# Fitting an antibody Fv to a putative quinol monooxygenase

Our target is a putative quinol monooxygenase from Aliamphritea, or possibly one domain of it. The site we are looking at is mostly helical, with hydrophobic and charged side chains close together.

Here is the target: MAITRINQFQASSGNEENMQLFLLSLVPYISGSPGCISCEVLRNDDNPSQCIVLERWESKDAHRASVANFPQKDMHAAMVLFTTSPQGWYYSPVAEQAAI

And here is the starting Fv: VH: EVQLQQSGPELVQPGASVKISCKTSGYSYLLLIMHWVKQSHGKSLEWIGGIIPVISFPSYKQSFKDKATLTVDKSSSTAYMELNSLTSEDSAVYYCATPGLKYWGQGTLVTVSA VL: DILLTQSPAILSVSPGERVSFSCRASQSVGDWLHWFQQRINGSPRLLIEYVSESLSGIPSRFSGSGSGTDFTLTINSVESEDIADYYCQQTESLPETFGSGTKLEIK

Structure prediction before any mutation:
Amino acid sequence: MAITRINQFQASSGNEENMQLFLLSLVPYISGSPGCISCEVLRNDDNPSQCIVLERWESKDAHRASVANFPQKDMHAAMVLFTTSPQGWYYSPVAEQAAI
Amino acid sequence: EVQLQQSGPELVQPGASVKISCKTSGYSYLLLIMHWVKQSHGKSLEWIGGIIPVISFPSYKQSFKDKATLTVDKSSSTAYMELNSLTSEDSAVYYCATPGLKYWGQGTLVTVSA
Amino acid sequence: DILLTQSPAILSVSPGERVSFSCRASQSVGDWLHWFQQRINGSPRLLIEYVSESLSGIPSRFSGSGSGTDFTLTINSVESEDIADYYCQQTESLPETFGSGTKLEIK
């Protein structure tokens, strides 16, 4: 069953645009990963220093494999762009949605 | 095949500046950060800093903040490090390296005349 | 800055011997500890990431172990091509830091 991954990011002061561009630069990698259905970067209109990356995956294992292949120690070093460590969670649909 | 080609050796006078280039080819993965590392003769490796190429965003070790300037030219896949106000303590081999320090350039020897 | 202390500074062994390199951190680095090889006149080469994860193409005789503050790189049966300097590196905290290095000599 398809799974949604939502990752939340809060830009450090003065890095709002840098964070947005950085997150957009990750989209080709994420979208090209095996099992990725979609990837979108969204900005909070009421708080532009906050973004989410909304990802759809064929499975949790597909998302975990993408993370395992990512240069984690460099992402860790790039944390200067954020006020806190990014957080993320898996979401499942509460009920199957009717086809339109 | 990933290759990082650095510019050639530099022999410079104290007080001068030098700009080292690092051209990347064959890298098929996300180039998240380009790293720079110093190695003085007979000494260990010292991380200088790194630059996020897509946004030209540098980070520096505090001791190099006023010494080094990191830039990139994305159109030529080339990263640069400029070292200013050179002293004999800056004489070293300088390396660039890809994310995770997985692939390294051949090193650029900088010699500051006494 | 996190200090990485490597001991001994020089290891002198015969071909075929088992050798271990020690790296001690001044504070816990979790699993963010990596090992490099540097042959004379060569660039550093990443051998092992995250304590024990060997890179593709690294001979199986190389292995890593440890946790927290104490880490070990082991070569099960040393070969002449293993003559090099070996460095540990931590990436838990910025700035990234390297150990002082251990030189491997073959008798």

Everything we conclude about binding comes from computed structures and outcomes, with nothing measured. Numbering is sequential along each chain. Binder residues carry VH or VL, and unlabeled residues are the target's.

At the start, VH loops cover Phe22, Phe70 and Leu81, VH His35 hydrogen-bonds to Asp74, and VL Glu49 forms a salt bridge with Lys73. Each mutant is built from the best design so far, the incumbent, and compared with it.

## Threonine in place of VH Leu32, arginine in place of VL Glu92

This mutant is predicted to bind worse than the incumbent. The leucine lies against Phe22, Phe70, Pro71, Asp74 and Met75, whereas threonine only grazes Phe70 and Asp74. The arginine preserves a backbone hydrogen bond to His76, so lost hydrophobic packing is a plausible cause, though we cannot separate the mutations.

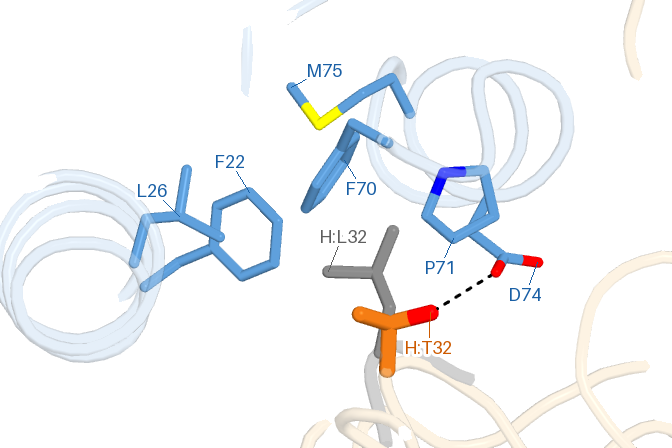
Threonine (orange) in place of VH Leu32 (gray), with target residues including Phe22, Phe70 and Asp74 in blue. Dashes in these pictures mark polar contacts in a single prediction; some don't hold up in repeat predictions, and the text doesn't count them.

## Tyrosine in place of VH Ile55

Modeling suggests that tyrosine here greatly loosens binding. Isoleucine nestles among Asn18, Leu21, Phe22 and Leu81, and the mutant has no reliable placement. Perhaps the ring is too bulky for that patch.

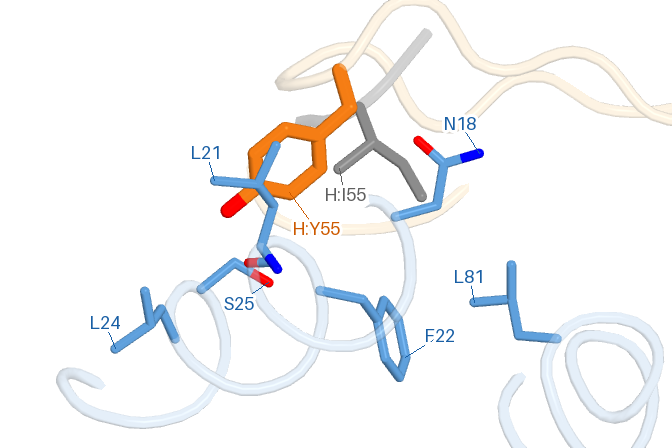
Tyrosine in place of VH Ile55, overlaid on the earlier pose near Asn18, Leu21, Phe22 and Leu81.

## Glycine in place of VH Phe57, tyrosine in place of VL Trp32, asparagine in place of VL Tyr50

What follows from these changes is a severe predicted impairment of binding. In the incumbent, VH Phe57 covers Val80 and Leu81, VL Trp32 lies along Gln72, Lys73 and His76, and VL Tyr50 hydrogen-bonds to the Lys73 backbone. All three side chains shrink, but the new pose is too uncertain to show which loss matters.

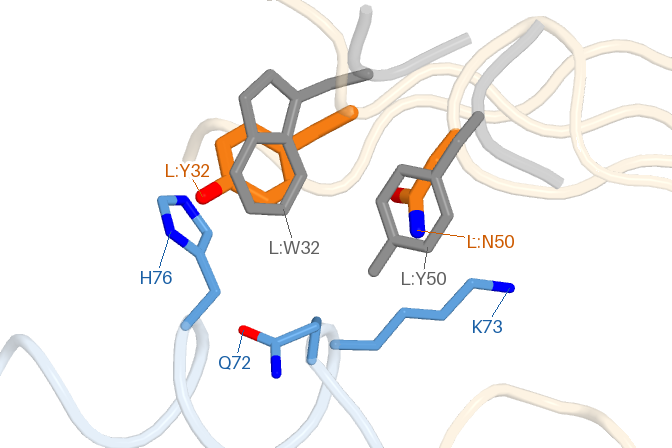
Tyrosine in place of VL Trp32 and asparagine in place of VL Tyr50, with Gln72, Lys73 and His76.

## Lysine in place of VH Leu30, histidine in place of VH Val54

In the prediction, this mutant looks like a worse binder. The leucine touches Leu26 and Phe70, and the valine touches Ser25. More polar side chains may suit this largely greasy surface poorly, but we have no trustworthy pose to check.

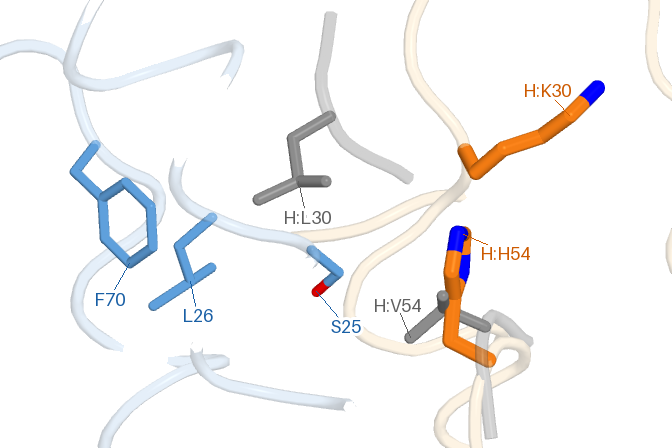
Lysine in place of VH Leu30 and histidine in place of VH Val54, overlaid on the earlier pose near Ser25, Leu26 and Phe70.

## Lysine in place of VH Gly100

The model suggests that this lysine makes binding much looser. Glycine makes backbone hydrogen bonds with Lys73 and Asp74, while the mutant cannot be placed with confidence. A long, positive side chain could crowd that close approach or repel Lys73.

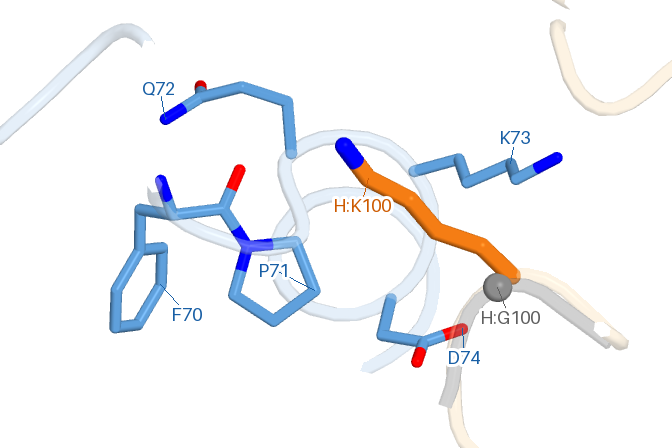
Lysine in place of VH Gly100, overlaid on the earlier pose beside Phe70 through Asp74.

## Lysine in place of VH Leu30, valine in place of VH Ile52, alanine in place of VH Gly100

The expected consequence is badly impaired binding. The original residues meet Leu26 and Phe70, Phe22, and Lys73 and Asp74, respectively, and their replacements yield no dependable pose. Even a methyl group may be too much at VH position 100, although the other mutations could be responsible.

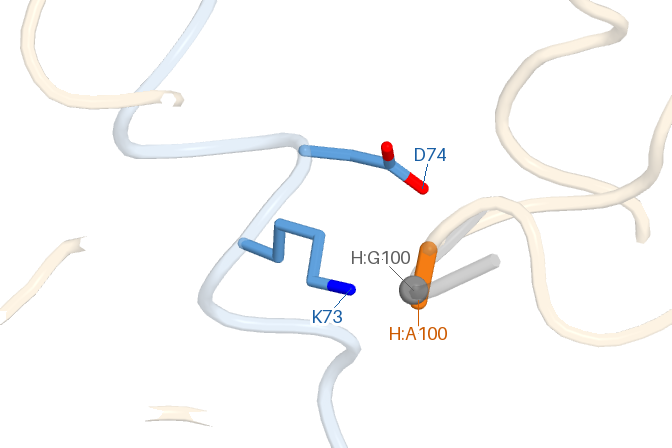
Alanine in place of VH Gly100, with Lys73 and Asp74.

## Threonine in place of VH Tyr29, proline in place of VH Leu30, tyrosine in place of VH Thr98

This mutant is predicted to bind better, and it becomes the incumbent. Proline rests on Ser25, where leucine reached Leu26 and Phe70. Neither of the other positions holds a steady target contact, before or after.

Elsewhere, VH Ile33 gains a backbone hydrogen bond to Asp74 and packing against Ala77, and VL Glu96 no longer has its negative charge close to Asp74. The loops may be settling differently, but no single mutation can take the credit.

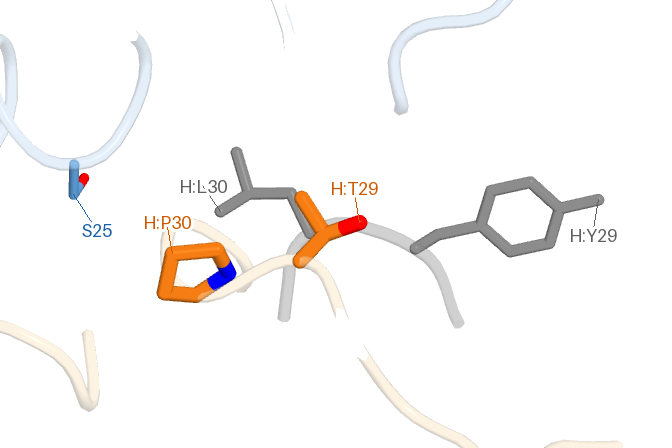
Threonine in place of VH Tyr29 and proline in place of VH Leu30 near Ser25, with the old binder overlaid on the new pose.

## Asparagine in place of VH Leu31, tyrosine in place of VL Trp32

The modeled complex suggests that this pair loosens binding. VH Leu31 now covers Leu26 and Phe70 in the incumbent, and asparagine gives that up. Tyrosine keeps His76 but loses tryptophan's reach to Gln72 and Lys73. Either loss of packing could contribute.

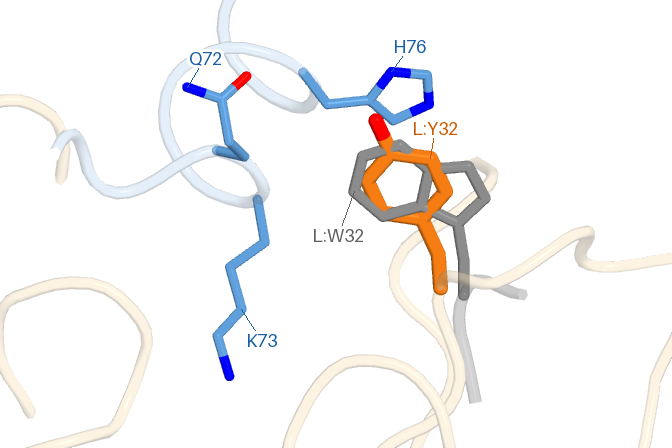
Tyrosine in place of VL Trp32, with Gln72, Lys73 and His76.

## Alanine in place of VH Leu32, valine in place of VH Ile33

Both side chains get shorter, and predicted binding suffers. Alanine only brushes Pro71, which leucine sits against. Valine retains the Asp74 contacts but loses Ala77. VH Leu31 picks up Phe22 and Met75, apparently without making up the difference.

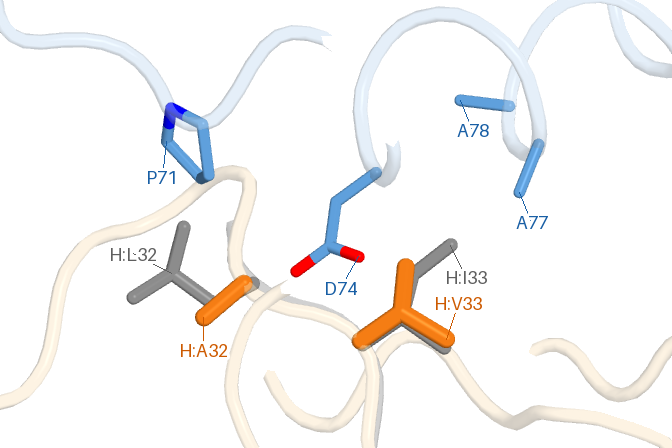
Alanine in place of VH Leu32 and valine in place of VH Ile33, with Pro71, Asp74 and Ala77.

## Valine in place of VL Tyr50, proline in place of VL Leu94

This mutant looks like a weaker binder in the model. Valine loses tyrosine's packing against Lys73 and its hydrogen bond to that residue's backbone, while proline loses a faint touch on Ala77. The VL Glu49 salt bridge and the VL Glu92 bond to His76 also disappear, suggesting a wider disturbance around Lys73.

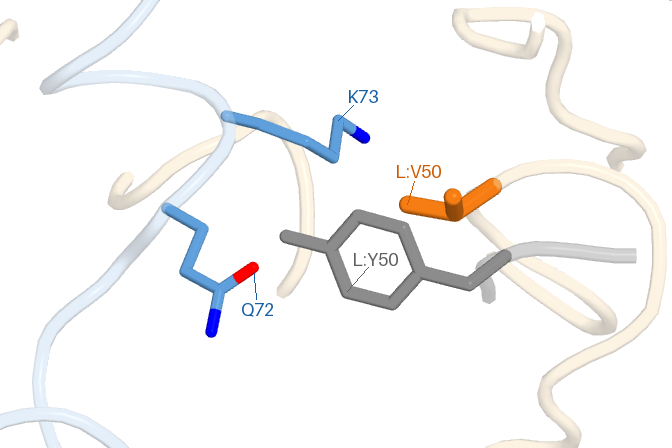
Valine in place of VL Tyr50, with Gln72 and Lys73.

## Asparagine in place of VH Pro99

The modeled complex suggests that asparagine tightens binding, so we carry it forward. Proline hardly meets Asp74, whereas asparagine makes a backbone hydrogen bond to it. Proline lacks an amide hydrogen and restricts the backbone, so replacing it may permit that bond. VH Pro30 also gains Phe70 and Pro71, although VH Ile33 loses its own bond to Asp74.

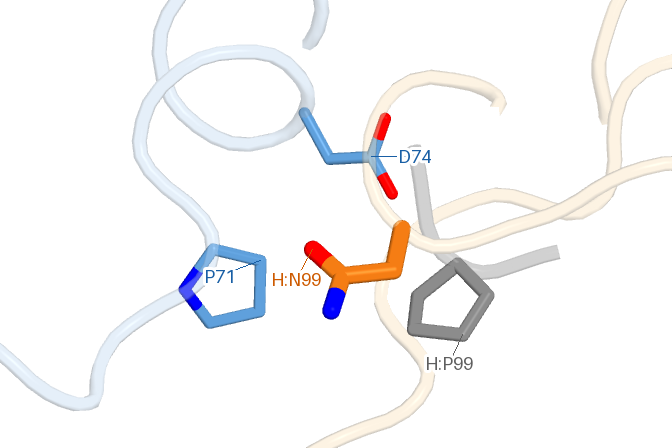
Asparagine in place of VH Pro99, with Pro71 and Asp74.

## Serine in place of VH Pro30, histidine in place of VH Ile33

The computed result is a large impairment of binding. Serine abandons proline's contacts with the target's Tyr29, Phe70 and Pro71. Histidine keeps Asp74 and Ala77 and adds Ala78 and a backbone hydrogen bond to Asp74, but VH Asn99 loses its bond there. Notice that local gains need not improve the whole interface.

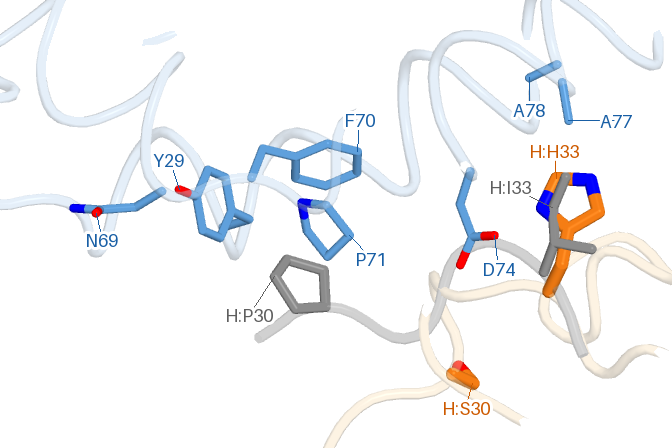
Serine in place of VH Pro30 and histidine in place of VH Ile33, with the target's Tyr29, Phe70, Pro71 and Asp74.

## Aspartate in place of VH Leu32, tyrosine in place of VL Leu94, lysine in place of VL Glu96

This mutant is predicted to be a far worse binder. Both original VL residues merely skim Ala77, while VH Leu32 sits against Phe70, Pro71, Asp74 and Met75. Burying a negative charge beside Asp74 is probably costly, though with three mutations and no credible pose, that remains an inference.

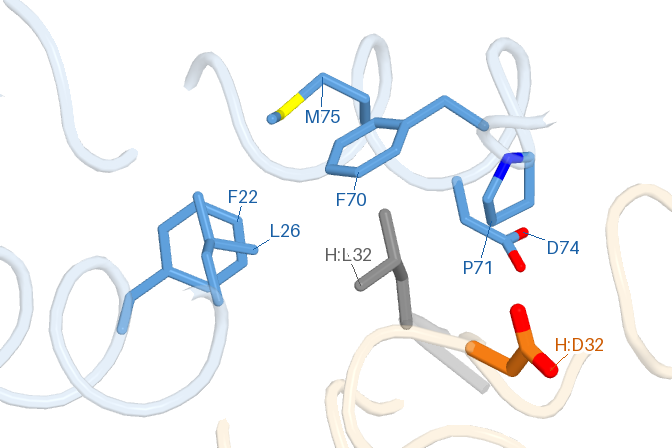
Aspartate in place of VH Leu32, with Phe70, Pro71, Asp74 and Met75.

## Threonine in place of VH Ser28, valine in place of VH Ile55

The model points to tighter binding, and this mutant becomes the incumbent. Valine keeps Asn18 and Leu21 but lets go of Phe22, and VH position 28 has no stable target contact with either side chain. The contacts do not explain the gain.

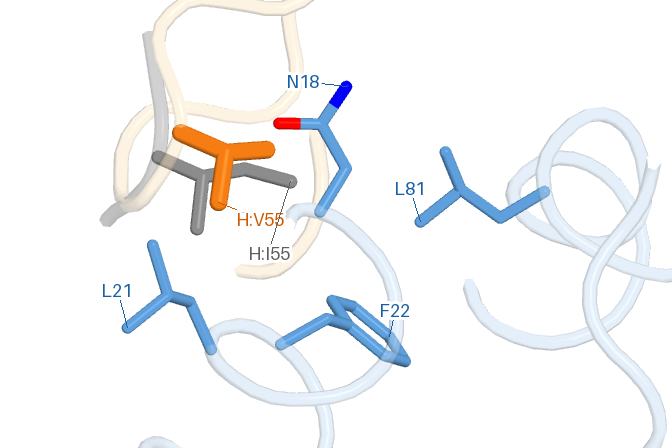
Valine in place of VH Ile55, with Asn18, Leu21, Phe22 and Leu81.

## Histidine in place of VH Tyr98

Exchanging these rings has essentially no net effect on predicted binding. Each residue only grazes Asp74, which may be why, and the incumbent keeps its tyrosine.

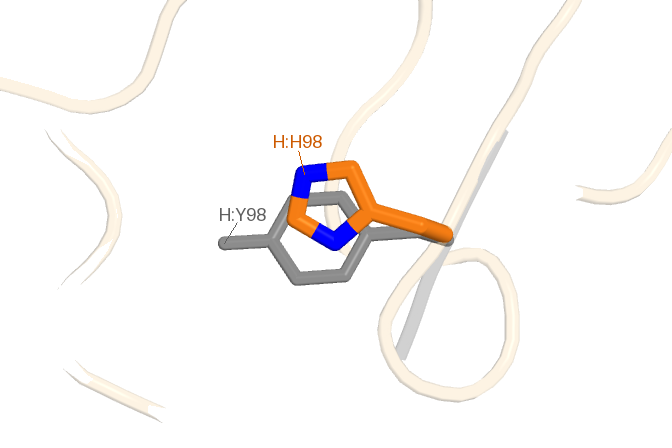
Histidine in place of VH Tyr98, with no target residue near enough to draw.

## Leucine in place of VH Ile52, alanine in place of VL Tyr50, arginine in place of VL Leu94

By prediction, this mutant looks like a much poorer binder. In the incumbent, VH Ile52 fits against Phe22, Ala78 and Leu81, VL Tyr50 against Lys73, and VL Leu94 against Val80. Shape, size and charge change together, and the uncertain pose leaves the cause open.

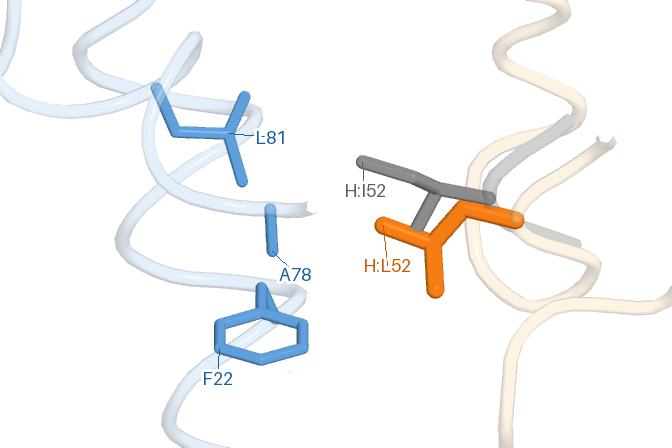
Leucine in place of VH Ile52, with Phe22, Ala78 and Leu81.

## Glycine in place of VH Asn99, serine in place of VL Leu94

The modeled complex suggests that these mutations loosen binding sharply. Glycine loses asparagine's packing against Pro71 and its backbone bond to Asp74, and serine loses Val80. Glycine has an amide hydrogen too, so that alone seems insufficient to secure the bond.

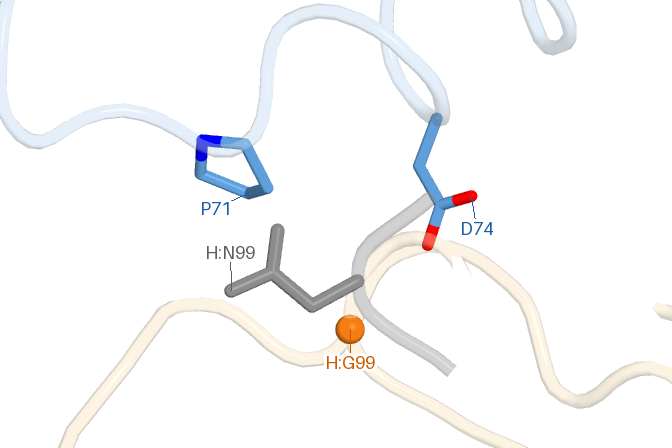
Glycine in place of VH Asn99, with Pro71 and Asp74.

## The resulting design and what the target wants

Our best design overall is this one: VH: EVQLQQSGPELVQPGASVKISCKTSGYTTPLLIMHWVKQSHGKSLEWIGGIIPVVSFPSYKQSFKDKATLTVDKSSSTAYMELNSLTSEDSAVYYCAYNGLKYWGQGTLVTVSA VL: DILLTQSPAILSVSPGERVSFSCRASQSVGDWLHWFQQRINGSPRLLIEYVSESLSGIPSRFSGSGSGTDFTLTINSVESEDIADYYCQQTESLPETFGSGTKLEIK

It carries VH Thr28, Thr29, Pro30, Val55, Tyr98 and Asn99, with VL unchanged. It is predicted to bind far better than the start, through a confidently modeled interface.

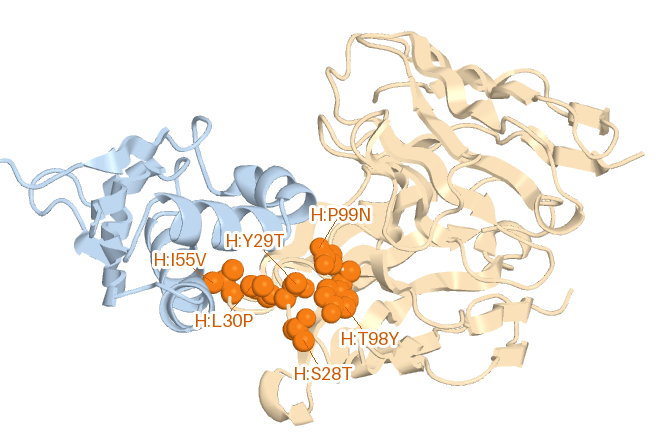
The final complex, with the target pale blue, the binder pale orange and side chains that differ from the start as orange spheres.

So what do the predictions favor? Around Asp74, they favor hydrogen bonds from VH His35 and backbone bonds involving VH Asn99 and VH Gly100. Around Lys73, they favor the negative charge of VL Glu49 and the rings of VL Trp32, VL His34 and VL Tyr50.

Elsewhere they favor well-fitted nonpolar side chains: VH Pro30 and VH Leu32 against Phe70 and Pro71, VH Ile33 against Ala77, VH Ile52 and VH Val54 against Phe22, compact VH Val55 against Leu21, and VH Phe57 and VL Leu94 against Val80.

They argue most directly against tyrosine at VH position 55 and lysine at VH position 100. More tentatively, because those mutations come in combinations, they disfavor shrinking or charging VH Leu32, trimming the aromatics around Lys73, and putting polar residues on the hydrophobic patches.